# A minibinder for UPF0102 protein HY044_01295

The target, UPF0102 protein HY044_01295 from the Patescibacteria group: MKQENKLKGSKGENIARVYLQNKGYKIIDQNFENKFGELDLIMSKENTLIFIEVKLKTGDDFGSPEEMINSHKLRQIQNTGVSYLQKFPEIDNLYAQKQIDAVCIVLGPKGKVIRINHYENITF

The starting binder, 86 residues long: MITVKVEIEGVTFRIRFSEELLGIENIDVSLVEIIAEKPTGIIITSLFIYQIPDENDNEMFIVFADYIDEDGEEESADQMVYKEDQ

Predicted structure:
């Protein structure tokens, strides 16, 4: 898929974006930031707009989606997401459903992704 | 050697590379065999390739490519692809 400019975002964000695009997700925005916080990836699938938090770990540490995103971070994503929709009402109107997802990536040596897990709708 | 096919602006490129190049940023394209499946003015200038795990024995990769399009503009593309059979 052609990108407008050079690679943006972190290594984990770019891996997650391409992974999800291959599963039928479409990119809406990336690395949105304001005074309330940051949104790593904003994507869509069908009638759902999805705010995606990406976590990249090196090695195989223990962890669950809940341990990677605590309640404070989740509230920050929710508040920033509301702000995003207020700034872009046309996007708000295009997608009837909104949700927050997480993508957890474990990166090994020599460009090998050991595992990648997508957790859907982690707050709603 | 690993072979993958990527599509850039409607042109399929066969890219054959040593697995030792995985994870290397800005892979020197002189170390990689790149063959367009039809005539094109597109020039791939840099590659960056990750291997992605698959539950089946299929090998998947994410390919990030920088290229010069037929208008001479610097562009980027990325695609998730499977290893081609030998």
């Amino acid at each position: 898929m052609k990108q407008e400019n050079k690679l943006k975002g972190s290594k984990g964000e770019n891996i997650a974006r391409v992974y999800l695009q291959n599963k039928g997700y479409k990119i809406i925005d990336q690395n949105f930031e304001n005074k309330f916080g940051e949104l790593d990836l904003i994507m869509s699938k069908e009638n759902t707009l999805i705010f995606i938090e990406v976590k990249l770990k090196t090695g195989d540490d223990f962890g669950s989606p809940e341990e990677m995103i605590n309640s404070h971070k989740l509230r920050q994503i929710q508040n920033t997401g509301v702000s995003y929709l207020q700034k872009f009402p046309e996007i708000d109107n295009l997608y009837a459903q909104k949700q927050i997802d997480a993508v957890c990536i474990v990166l090994g040596p020599k460009g090998k992704v050991i595992r990648i897990n997508h957790y859907e709708n982690i707050t709603f | 050697m690993i072979t993958v096919k990527v599509e850039i602006e409607g042109v399929t490129f066969r890219i054959r590379f040593s697995e030792e190049l995985l994870g290397i940023e800005n892979i020197d394209v002189s170390l990689v065999e790149i063959i367009a499946e039809k005539p094109t003015g597109i020039i791939i200038t840099s590659l960056f390739i990750y291997q992605i795990p698959d539950e089946n024995d299929n090998e998947m990769f994410i390919v990030f490519a920088d290229y010069i399009d037929e208008d001479g503009e610097e562009e980027s593309a990325d695609q998730m692809v499977y290893k081609e059979d030998q």

The binder lays its sheet against the target's N-terminal helical region, from Lys2 to Asn22, while its strand 4 pairs with the target's backbone at Gly111 and Val113. All structures and binding effects here are computational predictions, not measurements.

Each variant mutates the binder and is compared with the running best, initially the starting design. Only improvements are carried forward.

## The sheet and its helical partner

Q: Does predicted binding get better or worse with Ile62Val and Asp69Leu?

A: Worse. On strand 5, Ile62 touches target Ile15 and Val18, but the shorter valine reaches only Val18. Leu69 gives up a faint contact with target Lys2. Thinner hydrophobic packing is a plausible cause, though neither mutation is isolated.

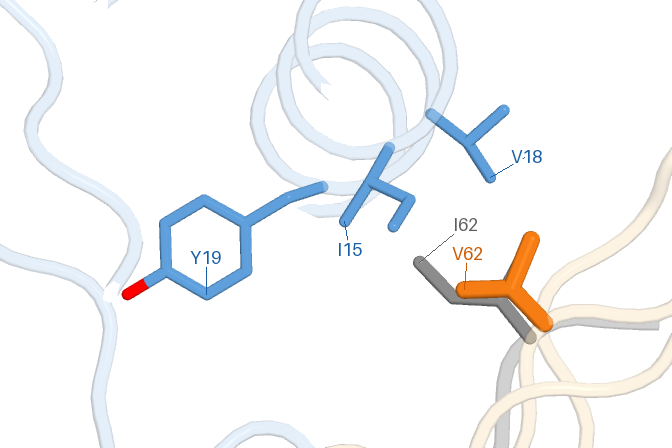
Ile62Val beside target Ile15, Val18 and Tyr19, with the old side chain gray, the new one orange and target residues blue. Throughout, dashed lines are the polar contacts of just the one model drawn; the text goes by what most predictions agree on, which may be fewer bonds.

Q: Does the variant with Asp69Thr, Glu74Pro, Gln79Glu and Met80Gly lose affinity?

A: Yes, a loss is predicted. Met80, on strand 6, rests against target Tyr19 and Asn22, and glycine has no side chain to fill that space. The other three positions hardly touch the target, though proline and glycine may both unsettle the strand.

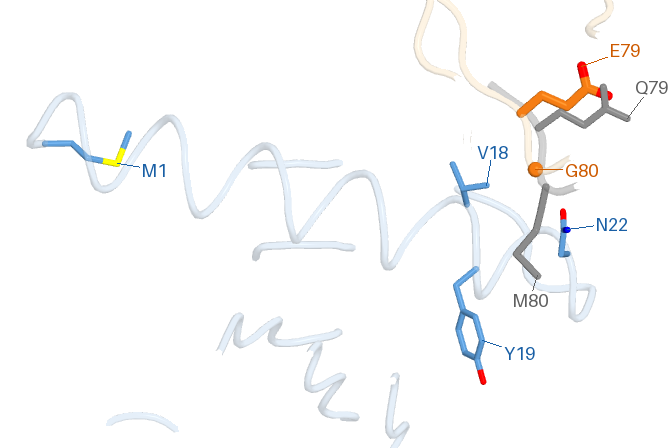
Met80Gly and Gln79Glu near target Val18, Tyr19 and Asn22.

Q: Which way does affinity move with Tyr50Glu and Glu75Lys?

A: It is predicted to stay put. On strand 4, Tyr50 lies against target Lys11, Ile15, Leu107 and Gly111. Glutamate instead forms a salt bridge with Lys11 and touches Val113. Binder Gln51 loses its backbone pairing, and Lys75 drops Glu75's salt bridge to target Lys2. The new bridge and fresh packing by binder Phe48, Ile52 and Phe64 may offset these losses.

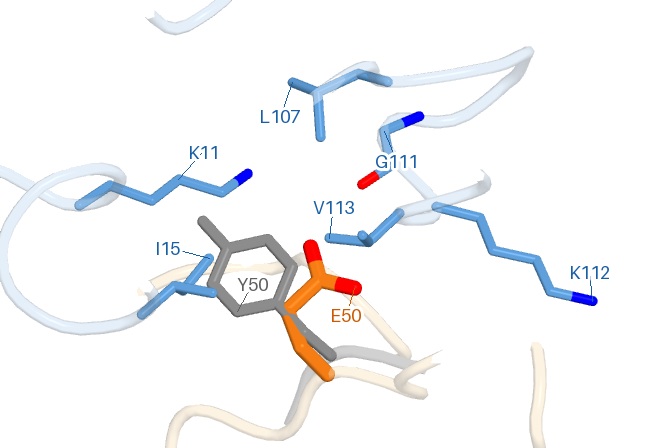
Tyr50Glu among target Lys11, Ile15, Leu107 and Val113.

Q: How do Glu75Phe and Ser76Gln change affinity?

A: They are predicted to raise it, and both are kept. On strand 6, Phe75 trades the salt bridge for packing against target Lys2 and Glu4. Gln76 leans on target Lys6, replacing serine's backbone hydrogen bond to Gln3. Long charged side chains have nonpolar stems, which may suit a flat ring, but the pair shares the credit.

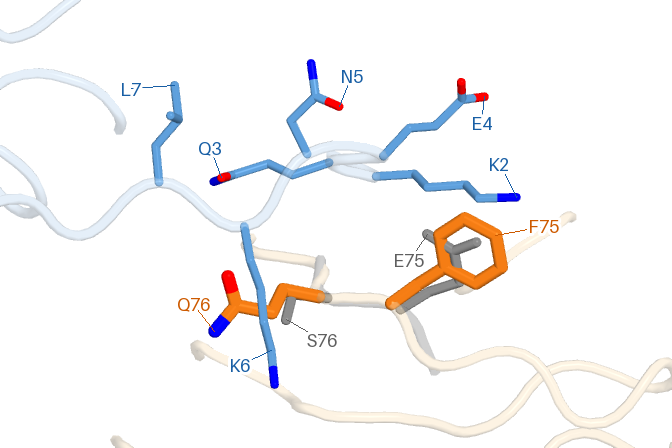
Ser76Gln and Glu75Phe along target Lys2 to Leu7.

Q: Does Phe64Leu outperform the running best?

A: No, its predicted binding is far weaker. Phe64, on strand 5, spans target Asn14 and Val18, whereas leucine keeps only Asn14. New contacts from binder Phe48 and Tyr50 to target Lys11 do not compensate. The ring's reach seems to matter beyond its hydrophobicity.

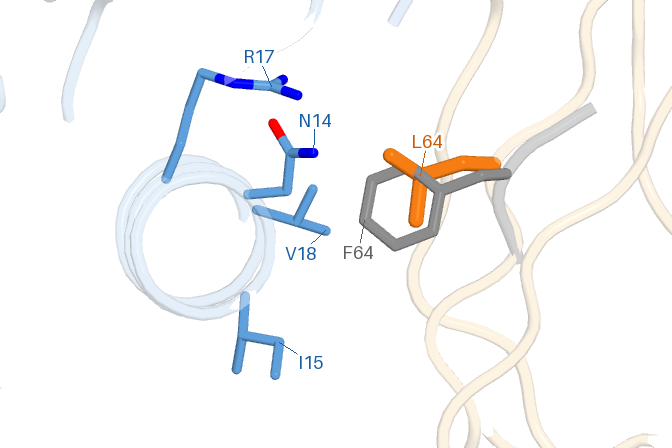
Phe64Leu facing target Asn14 and Val18.

Q: How do Gln76Ser, Asp78Leu, Gln79Leu and Met80Tyr alter the interaction?

A: The predicted interaction is greatly diminished, and the model cannot place the binder reliably. These strand 6 mutations replace Asp78, which pairs with target Arg17, and Met80, which covers target Tyr19 and Asn22. Without a dependable structure, no single cause can be identified.

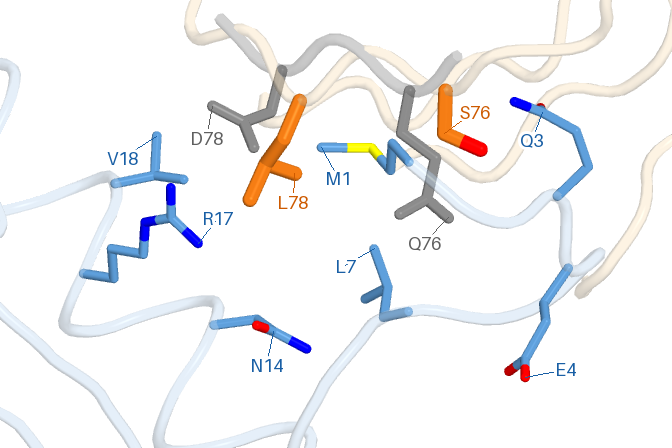
Gln76Ser and Asp78Leu near target Gln3, Arg17 and Val18.

Q: Is predicted binding better or worse with Glu9Asp and Phe75Tyr?

A: Neither. The shorter Asp9, in a loop, still forms a salt bridge with target Lys2, and Tyr75 touches target Lys2 and Glu4 as phenylalanine does. Keeping the charge and the ring appears sufficient. The running best retains Glu9 and Phe75.

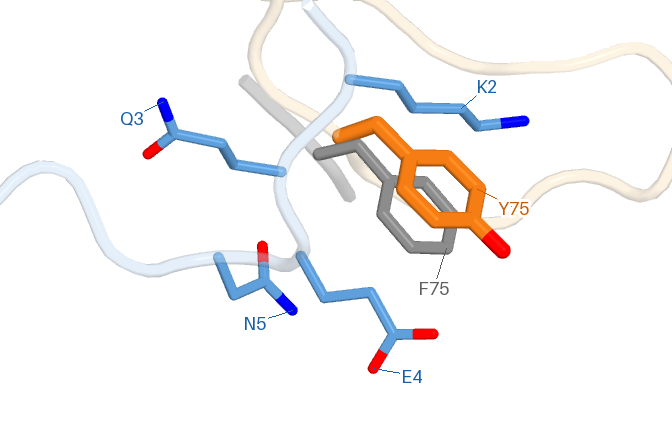
Phe75Tyr beside target Lys2 and Glu4.

Q: Does the variant with Leu22Phe and Gln76Ser lose affinity?

A: Yes, according to the prediction. Ser76 leaves target Lys6 and hydrogen-bonds to the backbone of Gln3 and Asn5. Loop residue 22 only grazes target Lys110 and Gly111, before and after. The contacts give no clear explanation, and extra hydrogen bonds evidently guarantee nothing.

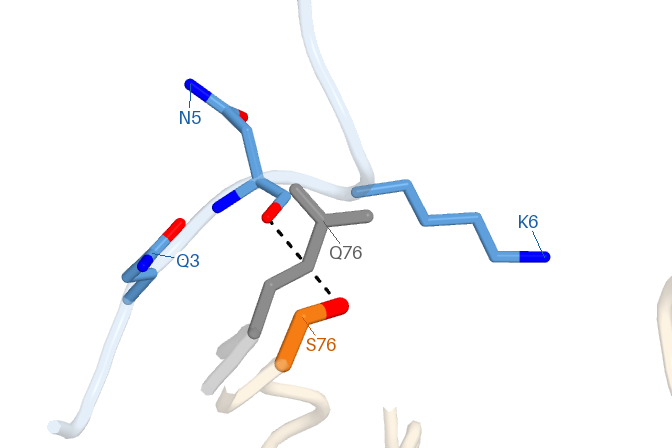
Gln76Ser near target Gln3, Asn5 and Lys6.

## Strand 4 and the surrounding loops

Q: Which way does affinity move with Phe48Glu?

A: Upward in the model, so Glu48 is kept. Phe48, on strand 4, has no lasting contact with the target. Glutamate only brushes target Lys11, but binder Glu25 now forms a salt bridge with that lysine, while Gln76 lets go of target Lys6. A more negative surface around Lys11 probably helps.

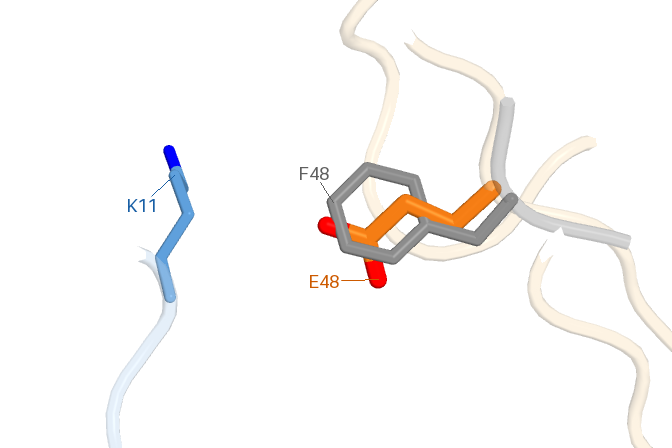
Phe48Glu near target Lys11.

Q: How do Glu7Gln, Gln51Glu, Phe64His and Tyr67Val change affinity?

A: They are predicted to lower it. Glu51 preserves the strand pairing, and positions 7 and 67 make no lasting target contact. The smaller, more polar His64 keeps target Asn14 but loses Val18, as leucine does, making it the likeliest cause.

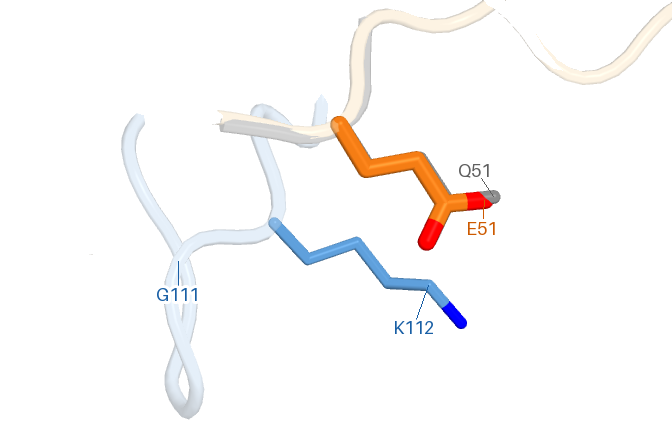
Gln51Glu beside target Gly111 and Lys112.

Q: Does the variant with Gly41Asp, Ile52Val, Glu55Pro and Asp78Gly outperform the running best?

A: Yes, it is predicted to bind better, and all four are kept. Val52 holds isoleucine's contact with target Val113, while loop positions 41 and 55 stay off the target. Gly78 surrenders the salt bridge to target Arg17 and most contact with Val18. Elsewhere, binder Tyr67 gains a hydrogen bond to target Asn5, Glu70 a salt bridge to Lys2, and Phe75 contact with Lys6. The benefit may be indirect, through a closer fit to the target's N-terminus.

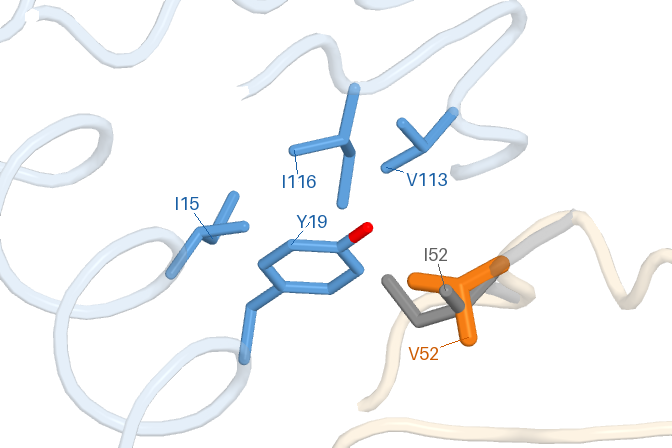
Ile52Val near target Ile15, Tyr19, Val113 and Ile116.

Q: How do Asp57Gly and Asp85Pro alter the interaction?

A: Its predicted strength is about the same. Both sit in loops that do not engage the target. Binder Glu70's salt bridge to target Lys2 disappears at no evident cost.

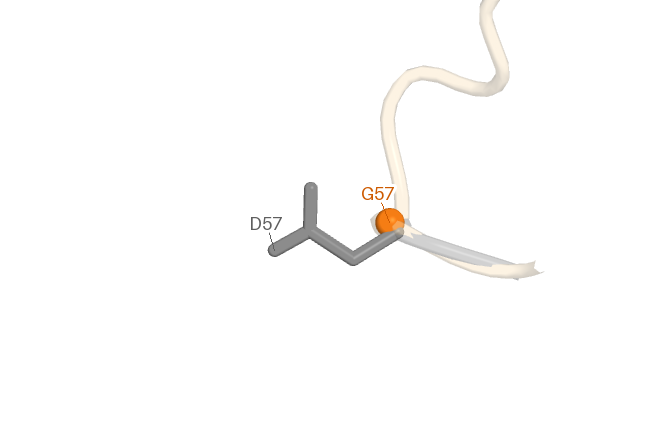
Asp57Gly, with no target residue close enough to draw.

Q: Does predicted binding get better or worse with Gln51Asp, Pro53Gln, Ile62Leu and Asp69Gln?

A: Worse, and the binder shifts position. Asp51 keeps the strand pairing and Leu62 still touches target Ile15 and Val18. However, Gln53 loses most of proline's contact with target Val113, and Gln69 loses the salt bridge that Asp69 now makes with target Lys2. Binder Glu70 and Phe75 also release Lys2, so a looser hold on the N-terminus may contribute.

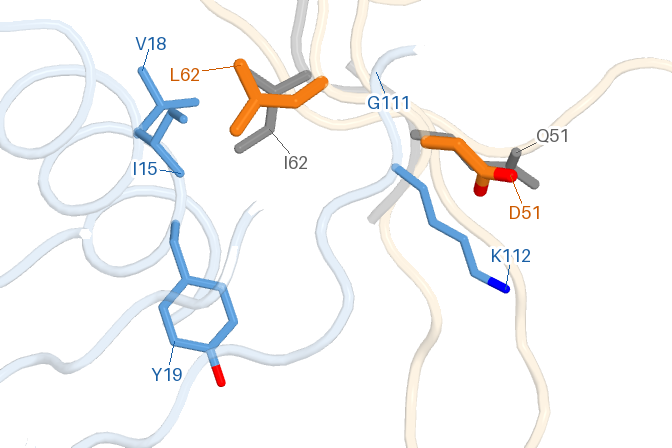
Gln51Asp and Ile62Leu with target Ile15, Val18, Gly111 and Lys112.

Q: Does Asp85Pro alone lose affinity?

A: No, predicted affinity is preserved. Neither side chain at this C-terminal position engages the target. Binder Glu70 again loses its bridge to target Lys2, suggesting that this contact is dispensable. Asp85 stays in the running best.

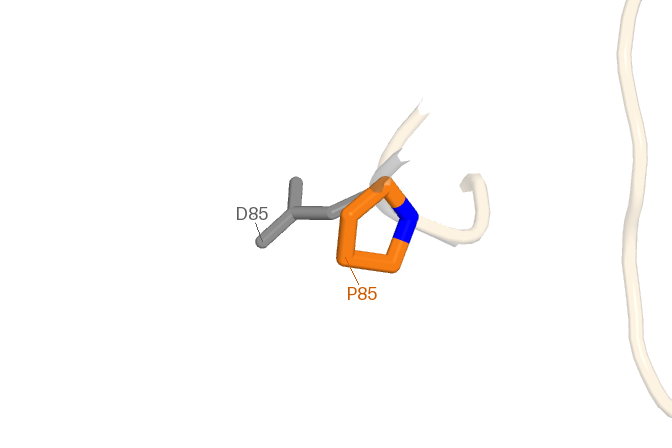
Asp85Pro, with no target residue close enough to draw.

## The target's N-terminus and edge strand

Q: Which way does affinity move with Gln51Asp, Tyr67Arg, Glu70Asp and Gln76Glu?

A: Downward in the model. Asp51 again pairs normally. Arg67 loses the hydrogen bond to target Asn5, and Glu76 loses the backbone bond that Gln76 now makes to the same residue. Asp70 misses target Lys2, and binder Asp69 also releases it. Added positive charge may be unwelcome near this lysine-rich segment, though the mutations cannot be separated.

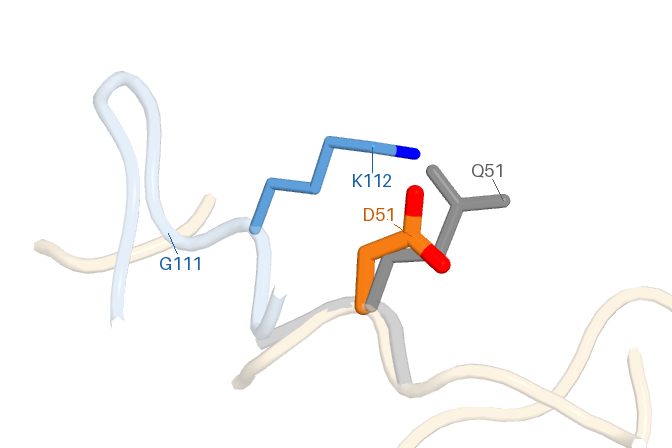
Gln51Asp beside target Gly111 and Lys112.

Q: How do Leu22Ile and Phe75Glu change affinity?

A: They are predicted to lower it. Ile22 settles against target Gly111. Phe75 spreads over target Lys2, Asn5 and Lys6, while glutamate engages only Lys6, albeit with a salt bridge. Binder Val52, Tyr67 and Glu70 also lose contacts. Broad ring packing may be worth more here than an exposed charge pair.

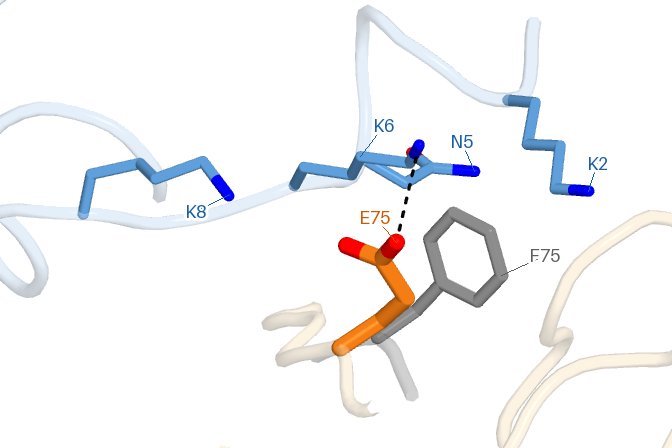
Phe75Glu among target Lys2, Asn5 and Lys6.

Q: Does Tyr50Asn outperform the running best?

A: No, it is predicted to bind far more weakly. Asparagine hydrogen-bonds to the backbone of target Gly111 but abandons the packing against Lys11, Ile15 and Leu107. Binder Gln51 loses its own bond to Gly111, and Glu48 replaces Glu25 as Lys11's partner. Unlike the glutamate tried earlier, asparagine has no charge to offer Lys11 in exchange for the ring, which may explain the difference.

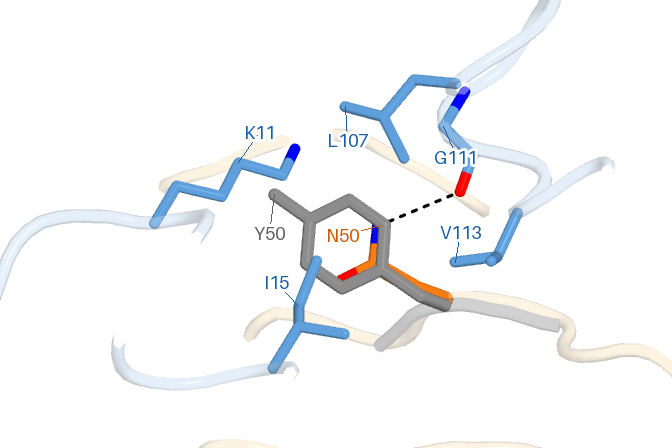
Tyr50Asn among target Lys11, Ile15, Leu107 and Gly111.

Q: How do Tyr50Trp, Asp69Tyr, Glu73Leu and Phe75Tyr alter the interaction?

A: It is predicted to weaken greatly, with no trustworthy binding arrangement. Tyr75 is tolerated in an earlier variant, and Glu73 only skims target Lys6. Tryptophan may overfill Tyr50's space, and Tyr69 removes a charge partner for target Lys2, but both explanations are conjecture.

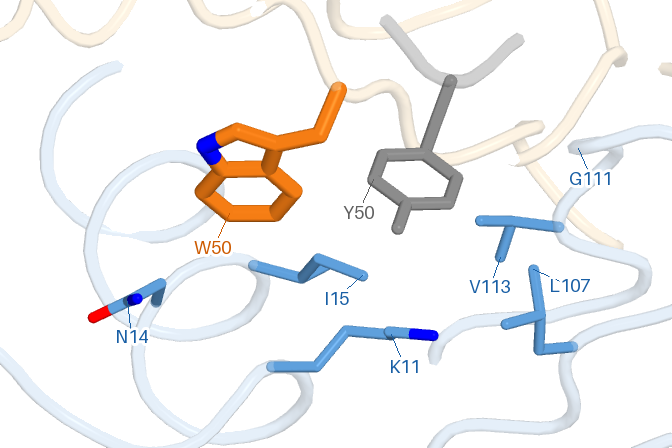
Tyr50Trp, laid onto the earlier design's pose, near target Lys11, Ile15 and Leu107.

## The complete interface

The best design carries Gly41Asp, Phe48Glu, Ile52Val, Glu55Pro, Glu75Phe, Ser76Gln and Asp78Gly. It is predicted to bind far better than the start, with a confidently modelled interface.

Its sequence: MITVKVEIEGVTFRIRFSEELLGIENIDVSLVEIIAEKPTDIIITSLEIYQVPDPNDNEMFIVFADYIDEDGEEFQAGQMVYKEDQ

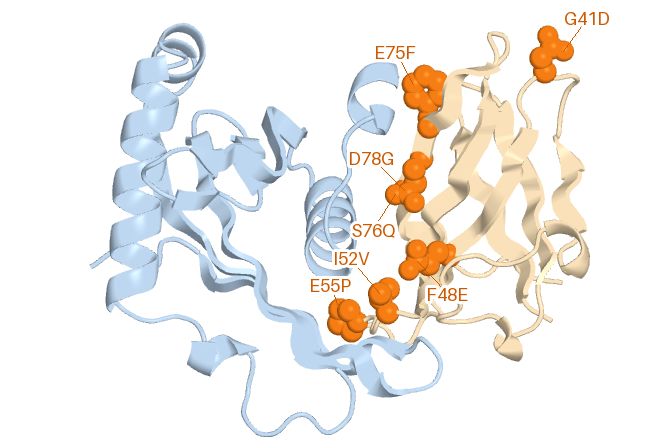
The final complex, with the target pale blue, the binder pale orange and side chains that differ from the start as orange spheres.

The predictions favor a well-filled hydrophobic center: binder Tyr50 between target Lys11, Ile15 and Leu107, and Phe64 across Asn14, Ile15 and Val18. Single mutations support both rings. Ile62 and Met80 extend the packing toward target Tyr19 and Asn22, though their evidence comes from combined mutations.

At the target's edge strand, binder position 51 pairs through its backbone, which glutamine, glutamate and aspartate all allow, while the compact Val52 and Pro53 cover target Val113.

Around the center, the predictions favor acids facing the target's lysines: Glu25 and Glu48 near Lys11, and Asp69 and an acid at position 9 near Lys2. They also favor an aromatic ring at 75, with Tyr67 and Gln76 hydrogen-bonding to target Asn5.

They argue against shrinking Phe64, putting a small neutral residue at 50, or loosening the hold on the target's N-terminus. A new hydrogen bond or salt bridge is an unreliable substitute for lost packing.